The surface that the binder covers on its target, a cobalamin-dependent protein from Streptomyces, is mostly helical. It draws on segments far apart in sequence and presents aromatic and aliphatic side chains alongside glutamates and arginines. The binder is a 117-residue nanobody. All structures and binding outcomes here are computational estimates, and none has been measured.

Target sequence: MSSYSVQSVRADRPEAPEPLAHTSVERGGHHVLVSSVSSDSHTWNLVFLQLLLEEMGHEVTNIGSCVPDDLLIEECRRLRPELVVISSVNGHGALDGARAVRRLRDEPDLRDLRIVIGGKLGVRGAEAGTYGPELMSAGFDAVFEDAAGVAEFRRYLTQAPRQALTAVGAR

Starting nanobody: QLQLVESGGGLVQAGGSMRLSCAASGSEDFEFSGWHRQAPGKQRELVAAILEEGGFYDDSVKGRFTISRDNTKNTVYLQMNSLKVEDTAVYYCARVVDDRGLSYIYWGQGTQVTVSS

Residues are numbered sequentially along each chain, not by an antibody scheme. Each mutant is made from the best design so far, the incumbent, and compared with it. All edits are in the binder.

The first mutant, S103K/I105R, places two long, positive side chains in CDR3. The starting design has no reliably modelled pose, so the contacts of the old residues are unknown. In the prediction, this mutant looks like a worse binder than the incumbent. Its pose is also uncertain, leaving no contacts to explain the result.

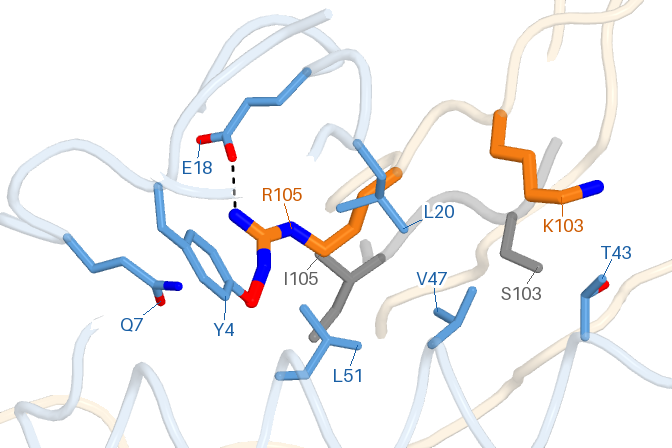
S103K/I105R is shown near target T43, V47 and L51, with old side chains in gray, new ones in orange and target residues in blue. Each close-up shows one of several predicted models, with close polar atoms joined by dashes; the text counts only contacts that most of the models share.

F32M/S103F removes an aromatic ring from CDR1 and adds one to CDR3, at positions with no assigned partners. After these edits, the binder is expected to lose affinity. Neither new side chain can be placed with confidence, and their effects cannot be separated.

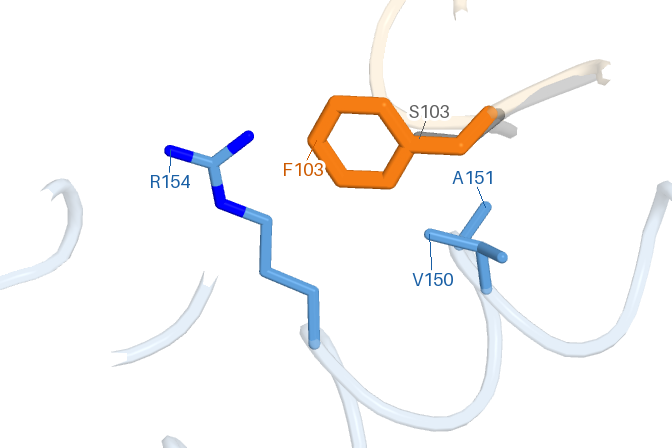
S103F is shown with target V150, A151 and R154, the old binder overlaid on the mutant's pose.

E28I/S103D takes a negative charge out of CDR1 and puts one into CDR3, again without known contacts for the old residues. The computed call is weakened binding. The binding mode remains unresolved and offers no structural reason.

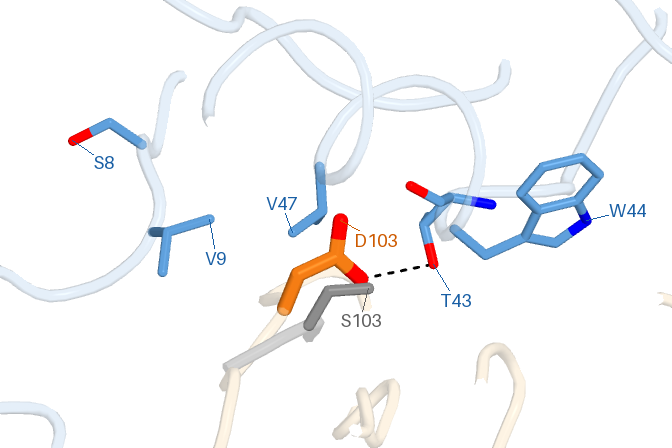
S103D is shown with target T43, W44 and V47.

L51V shortens a CDR2 leucine whose partners are likewise undefined. Predicted binding strength seems lower than for the incumbent, so the starting design stays. Valine branches closer to the backbone and may lack the reach of leucine, but there is no dependable pose to check this against.

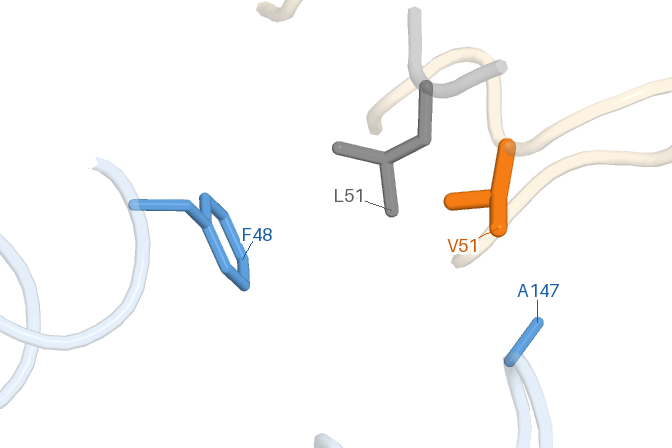
Binder L51V is shown with target F48 and A147.

F56Y/Y106E adds a hydroxyl to a CDR2 ring and replaces a CDR3 tyrosine with glutamate; neither old residue has established contacts. Together the edits are predicted to strengthen binding, and this mutant becomes the incumbent. The complex now has a well-defined pose, in which binder Y56 rests against target V150, A151 and R154 and hydrogen-bonds to R154. Binder E106 makes no consistent contact. Tyrosine plausibly suits this site by offering a ring to the small nonpolar residues and a polar tip to the arginine, although the gain cannot be assigned to either edit alone.

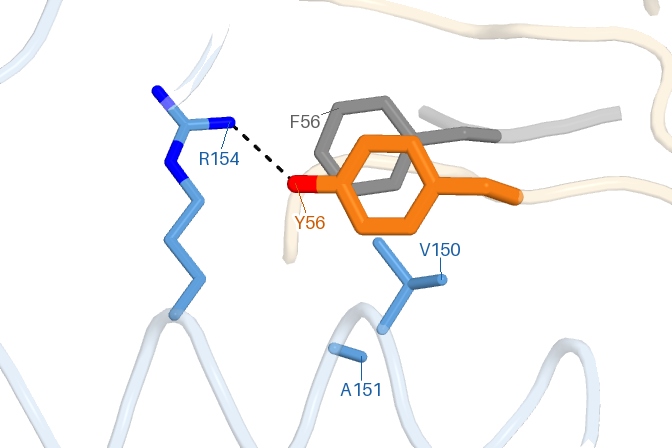
F56Y is shown with target V150, A151 and R154.

E31D/S103W alters a CDR1 glutamate that lies against target W44 and a CDR3 serine that contacts and hydrogen-bonds to target T43. As modelled, the mutant looks like a far worse binder than the incumbent. It no longer has a clear pose. A bulky indole probably fits poorly where serine makes a close polar contact, though the shorter acid at position 31 could also contribute.

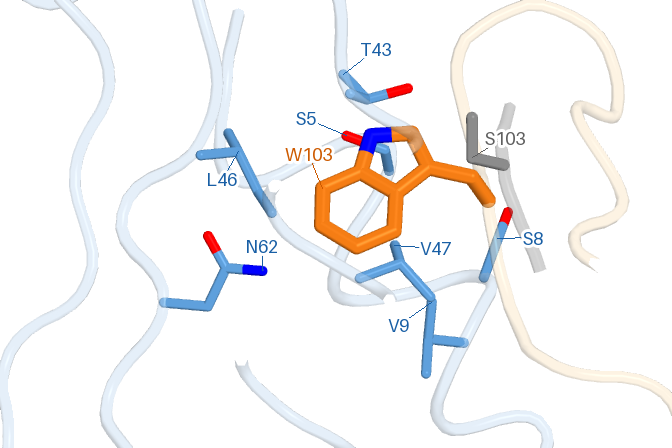
S103W is overlaid on the incumbent's pose, with target S8, V9, T43 and V47.

E53D/S103F changes the same serine along with binder E53 in CDR2, which forms a salt bridge with target K120 while lying against the like-charged target D146. A large loss in affinity is predicted to follow. The mutant cannot be placed reliably. Aspartate may be too short to keep the salt bridge, and phenylalanine has no hydroxyl to offer target T43; either could account for the loss.

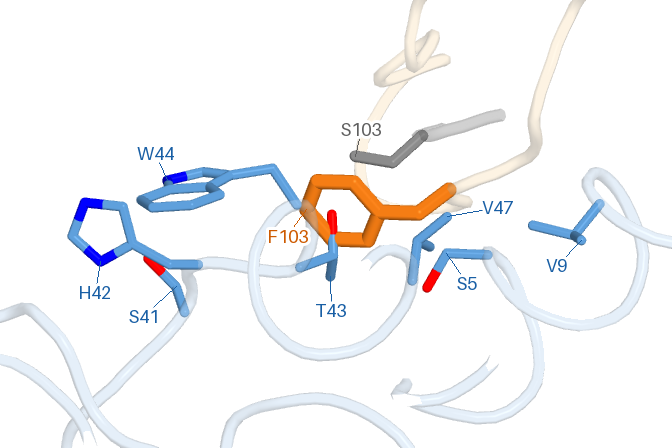
S103F is overlaid on the incumbent's pose, with target H42, T43, W44 and V47.

G54A adds a methyl group to a CDR2 glycine that only grazes target A147. Binding is computed to be weakened, and the incumbent keeps its glycine. The pose becomes uncertain, perhaps because the loop, as it sits in this design, needs the flexibility or small size of glycine.

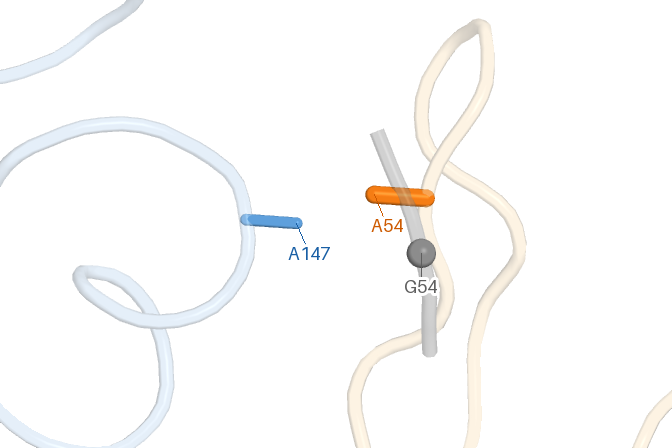
G54A is shown with target A147.

E31D/L102S shortens the acid beside target W44 and replaces a CDR3 leucine that leans on target Y4. Predicted binding strength seems level with the incumbent, and the edits are not kept. In a shifted pose, binder D31 still meets target W44, while binder S102 just brushes target T43. The leucine contact thus appears dispensable. The tolerance of E31D here also points to tryptophan as the likelier problem in E31D/S103W.

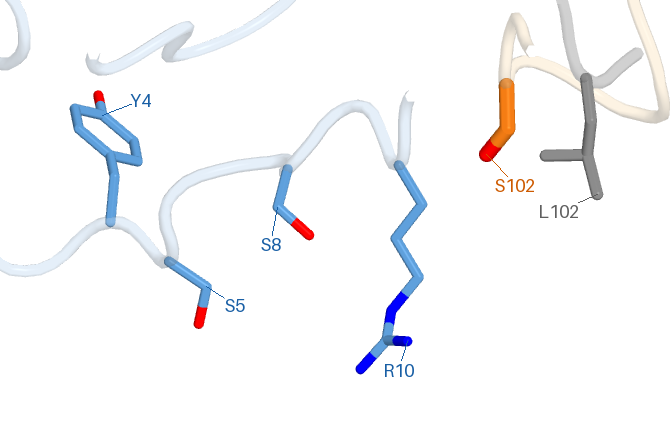
L102S is shown with target Y4, S5, S8 and R10.

F32I/Y56G removes two rings: binder F32 contacts target F48, and binder Y56 covers target V150, A151 and R154. The pair is predicted to weaken binding greatly. No trustworthy pose remains. Glycine can supply neither the packing nor the side-chain hydrogen bonding of tyrosine, and isoleucine may match target F48 less well than a flat ring does, but the share of each is unknown.

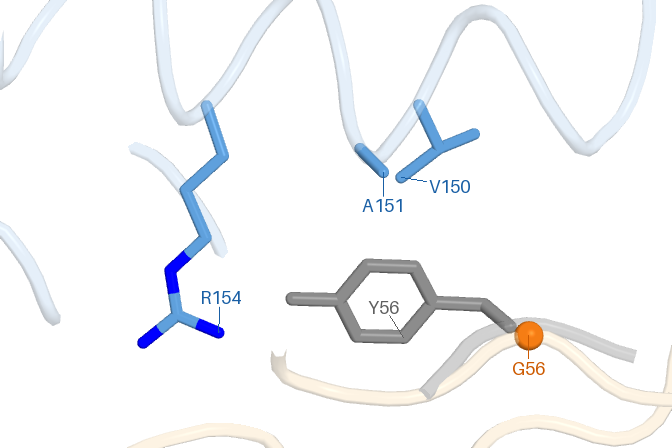
Y56G is overlaid on the incumbent's pose, with target V150, A151 and R154.

F32Y adds a hydroxyl to the CDR1 ring that meets target F48. In the model this mutant looks like a better binder, and it becomes the incumbent, carrying F32Y/F56Y/Y106E. Binder Y32 keeps the aromatic contact with target F48 and shows no new hydrogen bond to the target, so the contacts do not explain the gain.

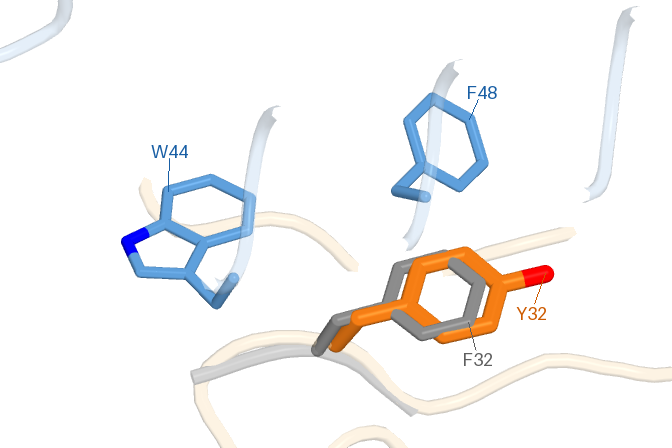
F32Y is shown with target W44 and F48.

E31F/Y56M replaces the glutamate against target W44 and the CDR2 tyrosine, which in this incumbent contacts only target V150. After these edits, affinity is expected to be about the same, and the incumbent stays. The binder repositions, with its F31 on target W44 and its M56 on target V150 and A151. Methionine may be a workable nonpolar substitute, although a gain at one position could be masking a loss at the other.

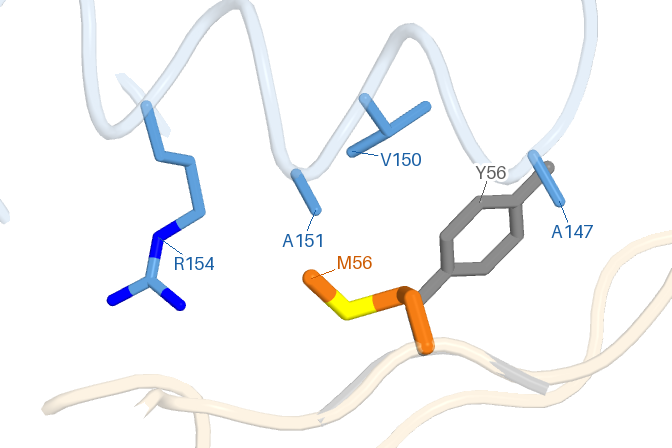
Y56M is shown with target A147, V150, A151 and R154, the old binder overlaid on the mutant's pose.

V96Y enlarges a CDR3 valine that nestles against target W44 and V47. The computed call is sharply weakened binding. The mutant has no settled pose, which suggests that a space suited to a compact aliphatic side chain cannot take a long ring with a polar tip.

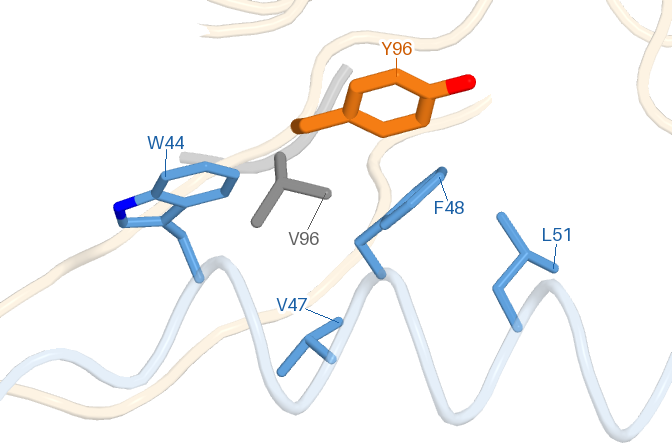
V96Y is overlaid on the incumbent's pose, with target W44, V47, F48 and L51.

Y56K exchanges the ring on target V150 for a flexible, positive side chain. Predicted binding strength seems far lower than for the incumbent. New contacts cannot be assigned with confidence, but a charged amine would probably be ill suited to a nonpolar patch with target R154 nearby.

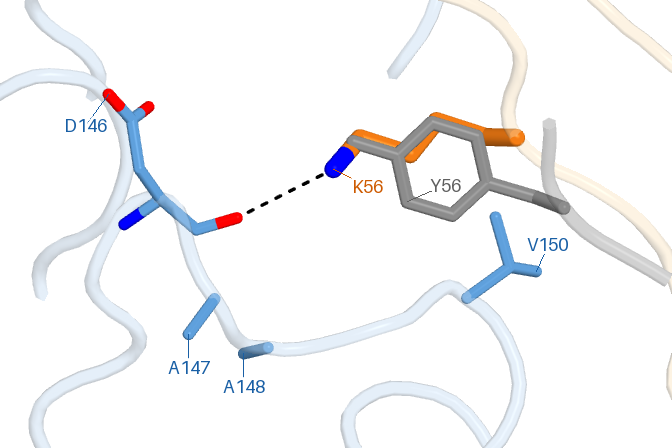
Y56K is shown with target D146, A147, A148 and V150.

Y56W replaces the same tyrosine, on target V150, with a larger aromatic residue. The edit is predicted to weaken binding severely. Binder W56 does reach target V150 and R154, but the pose changes. Accommodating the indole may cost a better fit elsewhere, so aromatic character alone does not seem to be enough here.

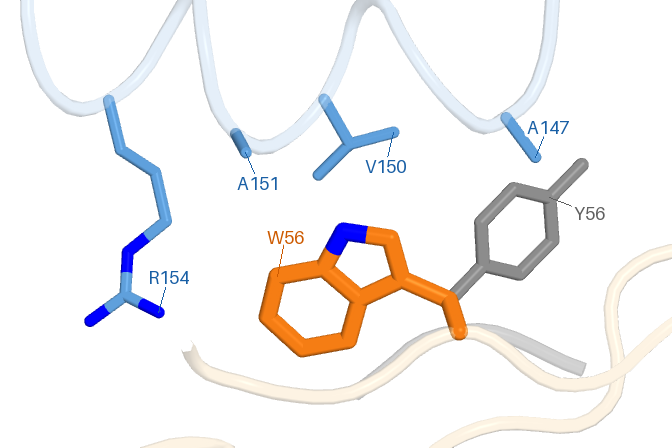
Y56W is shown with target A147, V150, A151 and R154, the old binder overlaid on the mutant's pose.

G54A is now made in the incumbent carrying F32Y, where the glycine has no persistent target contact. The modelled mutant looks like a better binder and becomes the incumbent. The pose shifts, and binder A54 lightly touches target A147. So slight a contact hardly explains the gain; alanine may instead favor a loop shape that suits this design. The same edit was unfavorable before F32Y, the only difference between the two backgrounds, so its predicted effect depends on binder position 32.

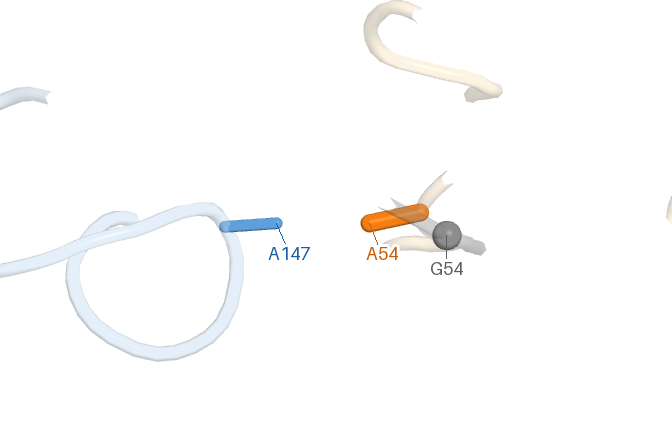
G54A is shown with target A147, the old binder overlaid on the mutant's pose.

Y57V replaces a CDR2 tyrosine that has no regular contact with the target. After this edit, the binder is expected to show a large loss in affinity. Valine makes no regular contact either, but the pose moves and interactions are lost elsewhere: binder H36 no longer lies against target E55, binder R44 loses its salt bridge to that glutamate, and binder S103 loses its packing against target T43. The tyrosine may therefore support the binder conformation that presents these residues.

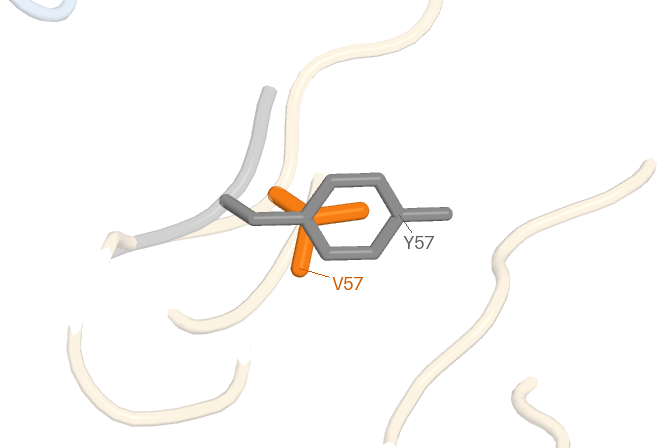
Y57V is shown, with no target residue near enough to be drawn.

The best design of the series carries F32Y/G54A/F56Y/Y106E. It is predicted to bind far better than the starting design, and its interface is modelled with confidence.

Final nanobody: QLQLVESGGGLVQAGGSMRLSCAASGSEDFEYSGWHRQAPGKQRELVAAILEEAGYYDDSVKGRFTISRDNTKNTVYLQMNSLKVEDTAVYYCARVVDDRGLSYIEWGQGTQVTVSS

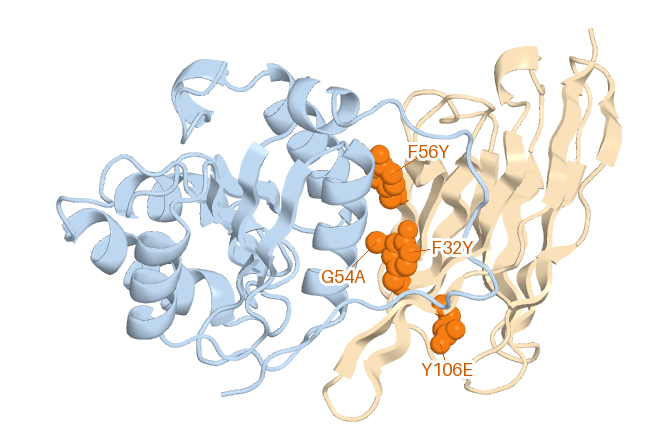
The whole complex is shown with the target in pale blue, the binder in pale orange and the side chains of F32Y/G54A/F56Y/Y106E as orange spheres.

The predictions favor a binder that covers the hydrophobic helix bearing target W44, V47, F48, L51 and L52 with aromatic and aliphatic side chains. Binder Y32 meets target F48, where tyrosine is preferred to phenylalanine. Binder L51 spans target W44, F48 and A147, and binder V96 fits against target W44 and V47. Binder I105 and the framework residues L46 and W107 complete this cover. Binder position 31 appears more permissive, contacting target W44 as glutamate, aspartate or phenylalanine.

Polar contacts surround that core. Binder Y56 lies on target V150 and A151 and hydrogen-bonds to target R154; this position seems to want an uncharged side chain of about tyrosine or methionine size. Binder S103 hydrogen-bonds to target T43 and the backbone of target W44, and every mutant replacing this small hydroxyl residue fares worse, though always with a second edit. Binder H36 and R44 engage target E55, while binder D58 and D59 form salt bridges with target R154 and R155, respectively; these pairings are modelled but not tested by direct edits.

The predictions argue against shortening binder L51, putting a large ring at position 96, adding bulk or charge at 103, or placing lysine, tryptophan or probably glycine at 56. They favor alanine at binder position 54 with tyrosine at 32 but not with phenylalanine, and they favor keeping binder Y57 even though it makes no steady contact with the target.